# A nanobody against a Bacillota rhodanese-like protein

This site on a rhodanese-like domain-containing protein from Bacillota posed a problem of mixed chemistry. Greasy isoleucine, valine, methionine and phenylalanine side chains lay among histidines and charged residues, so a binder had to cover nonpolar surface while accommodating its polar neighbours.

Target sequence: MGIFSNLFNRTDINTAVEEYRNNPGAYLIDVRTGPEYEAGHIEGSINVPLHSIHFIVNHVRDIEAPLYVYCQSGARSGQATSMIKEMGFKNVKNIGGVNRYKGTLVR

Starting nanobody (VHH): QVQLVESGGGLVQVGGSLRLSCVVSGSVSNMLLMGWYRQAPGKRREMVADIINGGTTFYAGSVKGRFTISRDNAKKTSYLQMNNVKPEDTGVYYCRLVSNDEYWGQGTQVTVSS

Here is the predicted structure of the unmutated complex.
Amino acid sequence: MGIFSNLFNRTDINTAVEEYRNNPGAYLIDVRTGPEYEAGHIEGSINVPLHSIHFIVNHVRDIEAPLYVYCQSGARSGQATSMIKEMGFKNVKNIGGVNRYKGTLVR
Amino acid sequence: QVQLVESGGGLVQVGGSLRLSCVVSGSVSNMLLMGWYRQAPGKRREMVADIINGGTTFYAGSVKGRFTISRDNAKKTSYLQMNNVKPEDTGVYYCRLVSNDEYWGQGTQVTVSS
Repeated sequence: MGIFSNLFNRTDINTAVEEYRNNPGAYLIDVRTGPEYEAGHIEGSINVPLHSIHFIVNHVRDIEAPLYVYCQSGARSGQATSMIKEMGFKNVKNIGGVNRYKGTLVR
Repeated sequence: QVQLVESGGGLVQVGGSLRLSCVVSGSVSNMLLMGWYRQAPGKRREMVADIINGGTTFYAGSVKGRFTISRDNAKKTSYLQMNNVKPEDTGVYYCRLVSNDEYWGQGTQVTVSS
């Protein structure tokens, strides 16, 4: 059981959002659709929908910046993470789905 | 100094083809994205096509199936192949590079005549 507690951190959106909030150089990326984002999202997140993920370069150009990537349930954020890494970004974390986020969503 | 130079613009008849080229000069690392944007008179500059470092391409819906973007990293060049052009394709076409910063070319005019 103790061995798996360290693995939980890589997929725990609640821990990841706290890391983001404590790092002013980090970005929180919501890869859901525009309507999903407008209906409620994690405060401070930037909406870069998966099908337009290349537009991330309009928000972030520092390839060393920590990027925390989430979607609704986790599937889209995995694809987005792969594409962002292919672009050359070096510090990209798939933090899974907002459906597991315990904090307050904003509009 | 980083400079982007477009070439290949001009007059083309409806249904015709044209190939634009954009050459990047100067020292650049981490060419994250190369792209083509266009601006028609009285309209905002819009994305036409983007190609990321890994080679994945993205197209505006209005050009999908007719235009093809490609890049040659060794030559630091991107290409926009424009096929089956329409009057609404008329405008100034700008090359874009995103690396540590964002760079734009000065634009090349494409005019589709009927």

All structures and binding effects described here were computed, not measured. Numbering runs sequentially along each chain, without an antibody scheme, and every mutation is in the binder.

At the start, CDR1 lay against target His54, Val57, Ile63 and Phe89. CDR2 covered target Ile53, His54, Met83 and Met87, while CDR3 faced target Val57, Asn58 and Arg61. This design served as the current lead until a variant displaced it.

## Position 96 and the surface around target His54

With Arg96Lys, the binder was predicted to grip the target about as well, and the lead stayed unchanged. The CDR3 arginine had hydrogen-bonded to target Asn58 while sitting near the like charge of target Arg61. Lysine made no lasting contact, so losing the bond and easing the repulsion may have cancelled out.

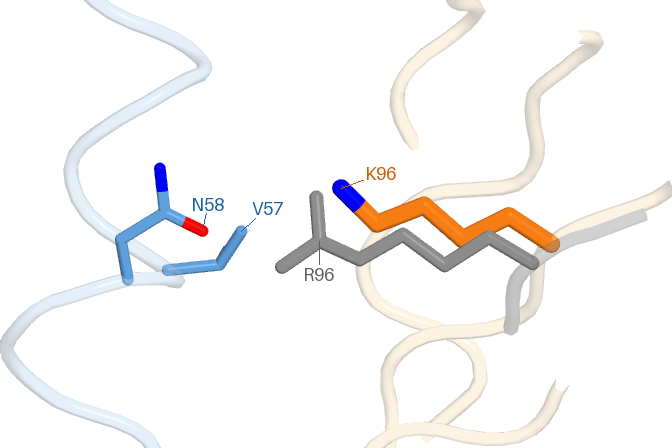
Arg96Lys near target Val57 and Asn58, with the old side chain gray, the new one orange and target residues blue. The close-ups each come from a single predicted structure, whose polar contacts are dashed; some don't hold up in repeat predictions, and the text doesn't count them.

The Phe58His variant was compared with the current lead, and its predicted binding was weaker. In CDR2, phenylalanine had spanned target Ile53, His54 and Met83. Histidine hydrogen-bonded to His54 but let go of the other two, apparently a poor trade for nonpolar coverage.

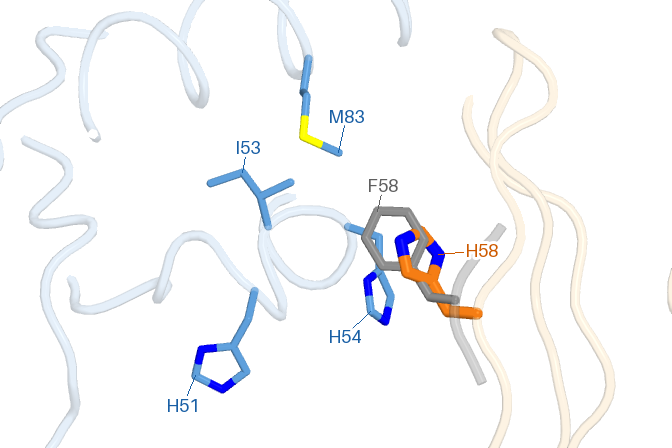
Phe58His beside target Ile53, His54 and Met83.

Engineered together into the lead, Asn30Asp, Asp50Ser, Asn53Arg and Val98Thr greatly loosened modelled binding. Ser50 only grazed target His54, to which aspartate had hydrogen-bonded. Asp30 moved against target Ile63, while Arg53 and Thr98 kept their predecessors' partners. The lost bond and added polarity near greasy surface were plausible costs, but were not separated.

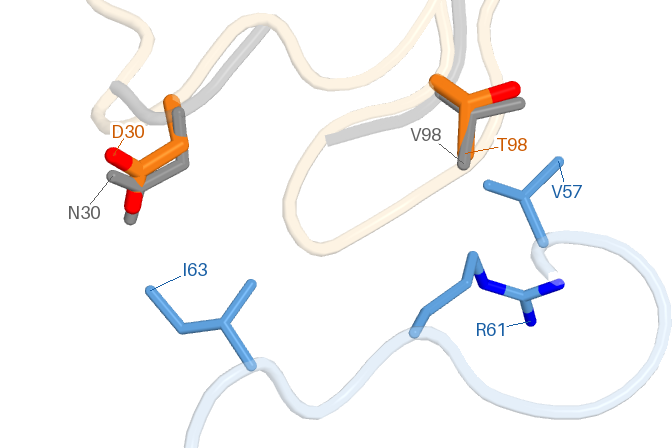
Val98Thr and Asn30Asp with target Val57, Arg61 and Ile63.

With Leu33His, Asp50Tyr, Phe58Thr and Glu102Trp, the expected grip was far worse. Three of the replaced residues had met target His54, and Glu102 had formed a salt bridge with target Arg61. The variant could not be placed reliably on the target, leaving no new contacts to interpret.

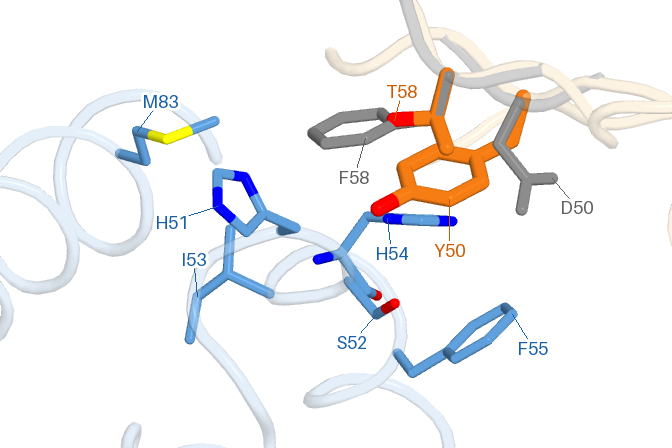
Phe58Thr and Asp50Tyr, laid onto the earlier design's pose, near target Ile53, His54 and Met83.

A variant combining Leu33Ser, Asn53Leu, Phe58Trp and Asp101Ala was predicted to bind worse than the lead. Trp58 kept phenylalanine's partners, and position 101 remained peripheral. However, Ser33 met target Val57 instead of His54, Leu53 only brushed target Met87, and Asp50 lost its hydrogen bond. No single mutation could be blamed.

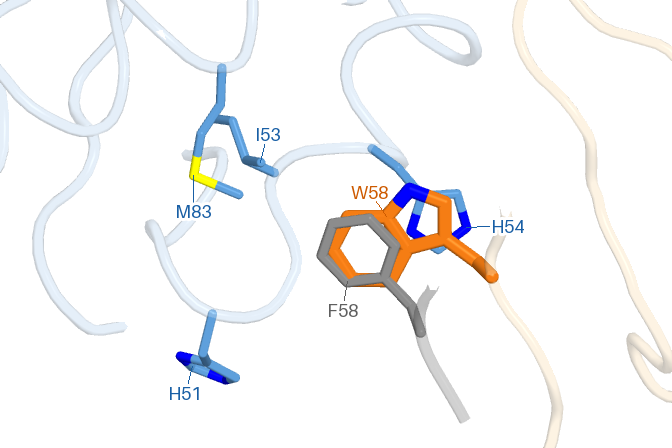
Phe58Trp among target His51, Ile53, His54 and Met83.

Introduced alone, Phe58Met loosened computed binding. Methionine retained target His54 but lost Ile53 and Met83. Being nonpolar was apparently not enough, perhaps because a flexible chain lacks a ring's broad face.

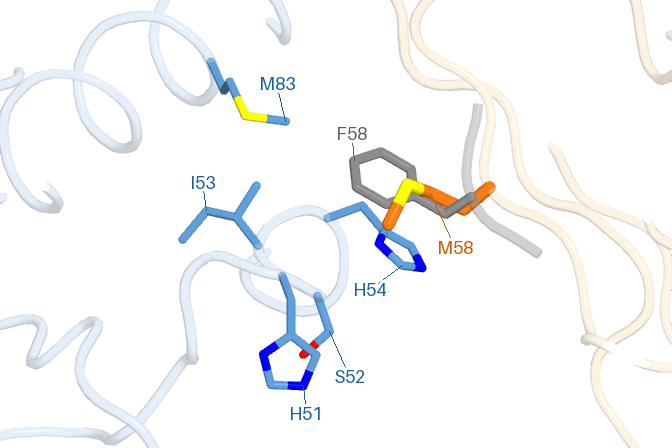
Phe58Met near target Ile53, His54 and Met83.

With Phe58Pro, the predicted grip was much weaker. Proline likewise reached only target His54, and Asp50 lost its hydrogen bond to that residue. Proline's backbone constraints may have added to the cost of the missing aromatic ring.

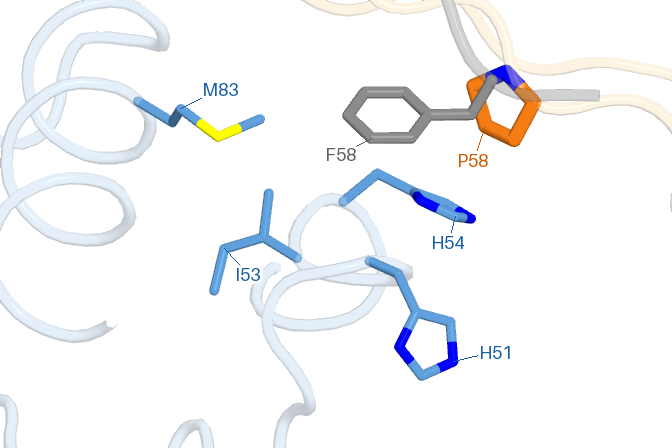
Phe58Pro near target Ile53, His54 and Met83.

## CDR3 and the neighbourhood of target Val57

The variant carrying Asn30Ser, Phe58Trp, Val98Ile and Asn100Arg was judged better in predicted binding and became the current lead. Trp58 preserved phenylalanine's contacts and added a hydrogen bond to the target His51 backbone, which its indole NH can donate. Ile98 kept target Val57 and Arg61, while Ser30 and Arg100 touched the target only lightly.

Elsewhere, binder Leu32 reached target Arg61, Thr56 met target Met83, and Asn53 hydrogen-bonded to the target Glu86 backbone. The hydrogen bonds from binder Asp50 and Arg96 disappeared. Credit belonged to the set, especially as Trp58 had also appeared in a weaker variant.

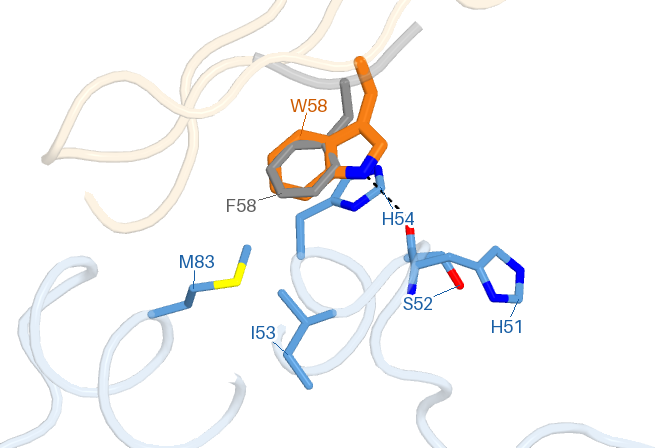
Phe58Trp with target His51, Ile53, His54 and Met83.

Placed in this new lead, Ile98Arg sharply loosened modelled binding. Isoleucine had rested against target Val57 and Arg61. Arginine kept Val57 and hydrogen-bonded to the target backbone at Val57, Val60 and Arg61, while binder Leu32 lost Arg61. The new bonds probably could not repay the cost of burying a charge.

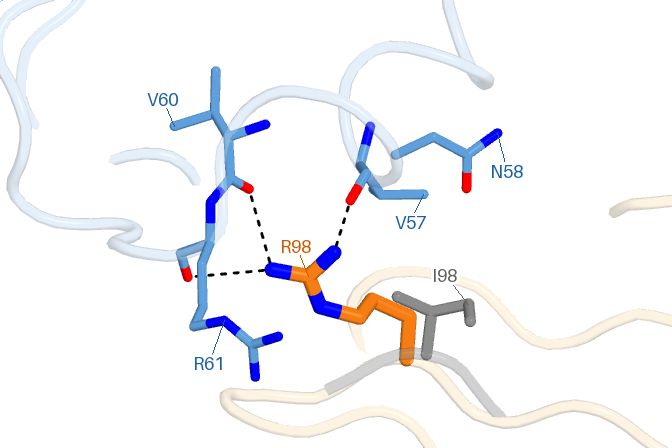
Ile98Arg beside target Val57, Val60 and Arg61.

With Leu33Phe in CDR1, the binder was expected to hold far less well. Both side chains met target His54 and Val57, but binder Asn53 lost its backbone hydrogen bond as Asp50 regained its bond to His54. The bulkier ring may have shifted the fit.

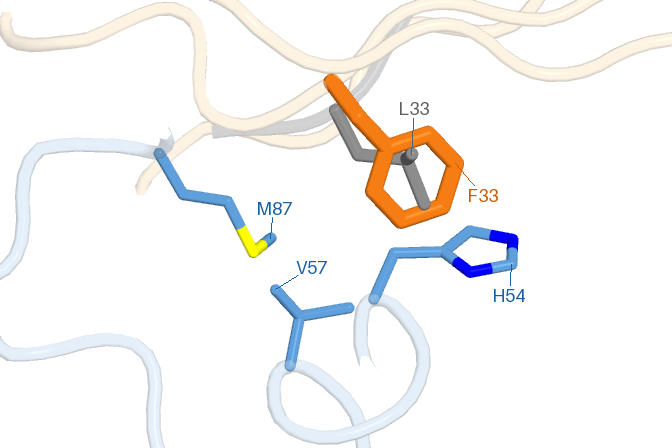
Leu33Phe near target His54, Val57 and Met87.

Set against the lead, the Ser99Glu variant had far weaker computed binding. Either residue merely skimmed target Arg61, and no salt bridge formed. The same exchange of Asn53 and Asp50 hydrogen bonds occurred, but the contacts did not explain so large a drop.

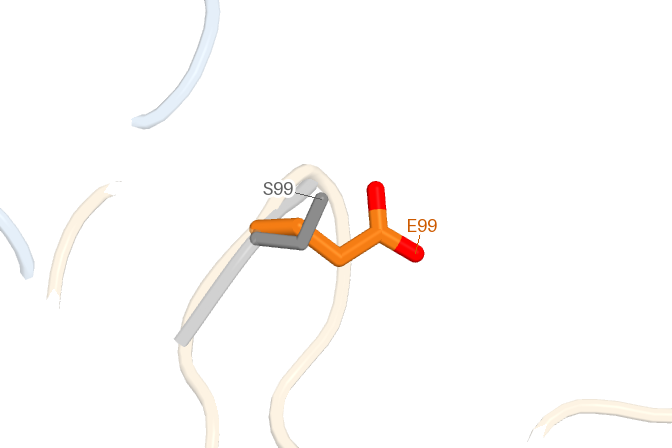
Ser99Glu, with no target residue close enough to draw.

## The CDR2 rim and the patch around target Phe89

The Thr57Ala mutation tightened predicted binding and was carried forward. Neither residue made lasting contact with the target, so any benefit was presumably indirect, perhaps through the positioning of neighbouring Trp58. In this lead, binder Arg100 formed a salt bridge with target Asp62.

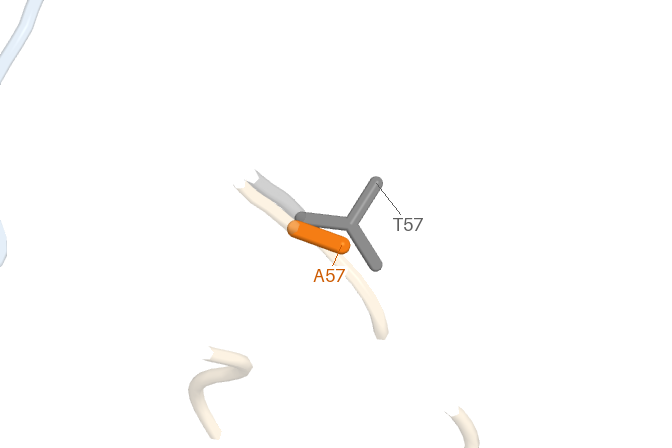
Thr57Ala, with no target residue near enough to show.

With Ser30Arg, Leu32Arg, Asp50Glu and Arg100Asp, the modelled grip was far poorer. Leu32 had covered target Val57, Arg61 and Phe89, whereas arginine turned to target Ile63 and Met87, hydrogen-bonding to the latter's backbone. Asp100 gave up the salt bridge, Arg30 grazed target Gly88, and Glu50 hydrogen-bonded to target His54. The changes at 32 and 100 were likely, though unisolated, contributors.

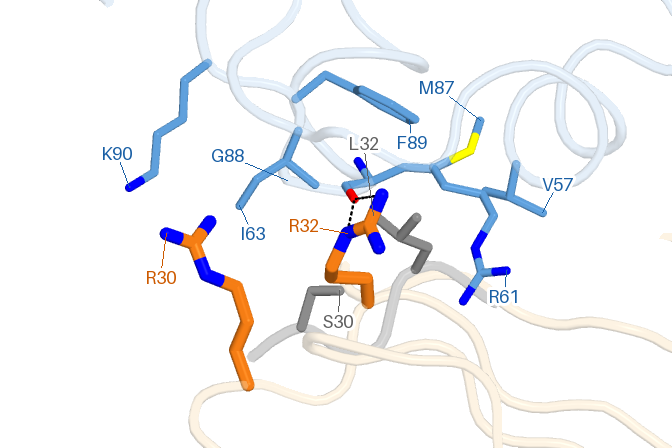
Leu32Arg and Ser30Arg near target Val57, Ile63, Met87 and Phe89.

The Ile98Glu variant was predicted to bind far worse than the lead. Isoleucine's contacts with target Val57 and Arg61 gave way to a complex with no dependable geometry. Although glutamate might seem to complement Arg61, both charges had now fared badly here, suggesting a need for nonpolar contact.

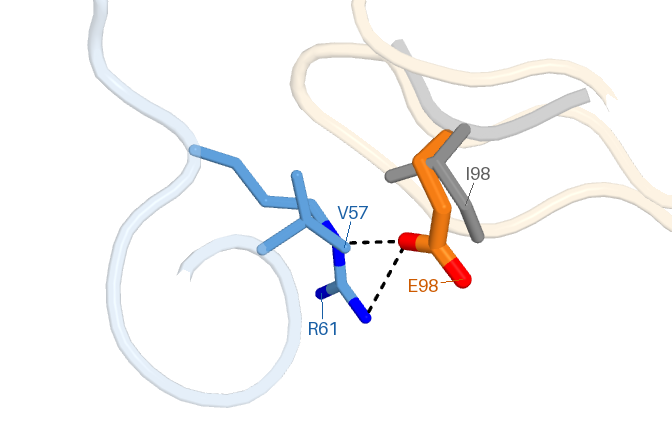
Ile98Glu beside target Val57 and Arg61.

Built into the lead, Leu32Val greatly loosened expected binding. Valine met only target Met87, abandoning Val57, Arg61 and Phe89. Binder Asp50, Thr56 and Trp58 gained hydrogen bonds, but these apparently could not replace leucine's reach.

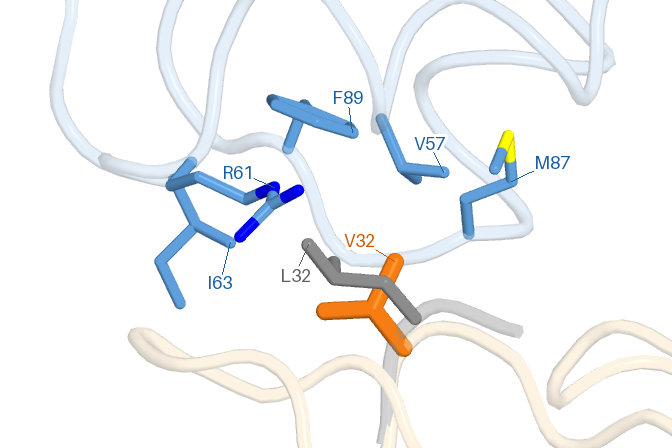
Leu32Val among target Val57, Arg61, Met87 and Phe89.

With Asn53Gly, the binder was predicted to grip better, and this variant became the current lead. Asparagine had hydrogen-bonded to the target Glu86 backbone, while glycine hardly met that residue. The contacts did not explain the gain, though glycine may have relaxed the CDR2 turn.

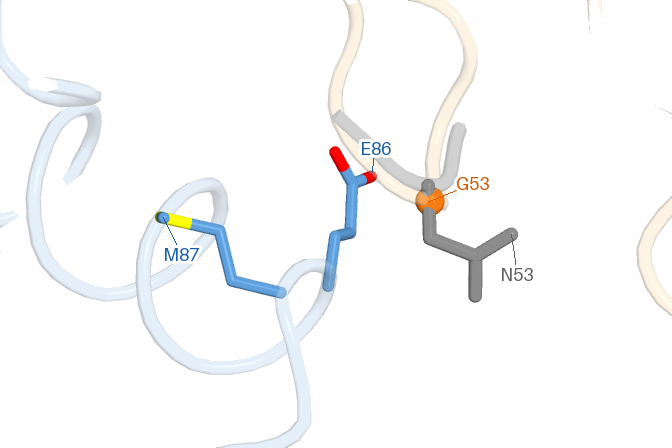
Asn53Gly near target Glu86 and Met87.

A variant with Leu32Ile, Leu33Phe, Ile52Thr and Glu102Pro was judged far worse in computed binding. It altered both CDR1 leucines, the isoleucine covering target Met83 and Met87, and a by then peripheral glutamate. No reliable placement emerged. Leu33Phe had already been costly alone, but the other effects remained unknown.

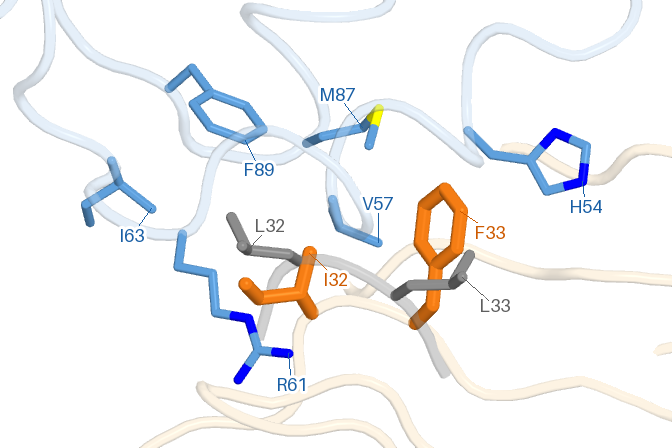
Leu32Ile and Leu33Phe near target His54, Val57, Arg61 and Phe89.

## The interface as a whole

The best design carried Asn30Ser, Asn53Gly, Thr57Ala, Phe58Trp, Val98Ile and Asn100Arg. It was predicted to bind far better than the starting nanobody, with a confidently modelled interface.

Final sequence: QVQLVESGGGLVQVGGSLRLSCVVSGSVSSMLLMGWYRQAPGKRREMVADIIGGGTAWYAGSVKGRFTISRDNAKKTSYLQMNNVKPEDTGVYYCRLISRDEYWGQGTQVTVSS

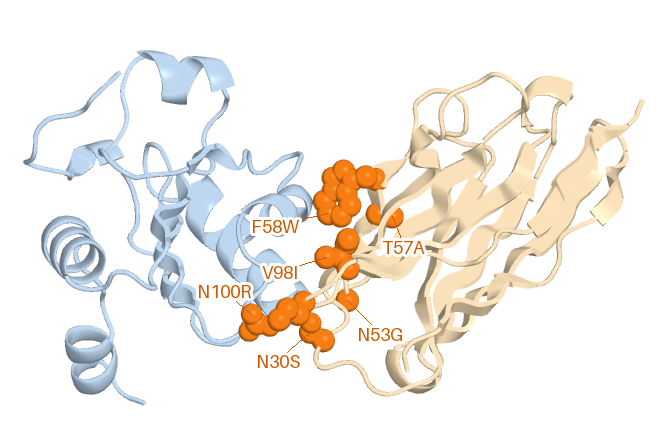
The final complex, with the target pale blue, the binder pale orange and side chains that differ from the start as orange spheres.

The predictions favored well-fitted nonpolar side chains. Binder position 58 called for a large aromatic spanning target Ile53, His54 and Met83, with tryptophan also able to bond to the His51 backbone. Leucine suited positions 32 and 33, covering target Val57 along with Phe89 and His54 respectively, and isoleucine suited position 98 against target Val57 and Arg61. Binder Ile52 covered the two target methionines, and Arg100 paired with target Asp62, though neither was tested alone. Small residues were preferred at binder positions 53 and 57.

The models argued against shortening position 32, enlarging 33, giving up the large ring at 58, charging 98 or placing glutamate at 99. Extra hydrogen bonds did not rescue variants that gave up nonpolar coverage.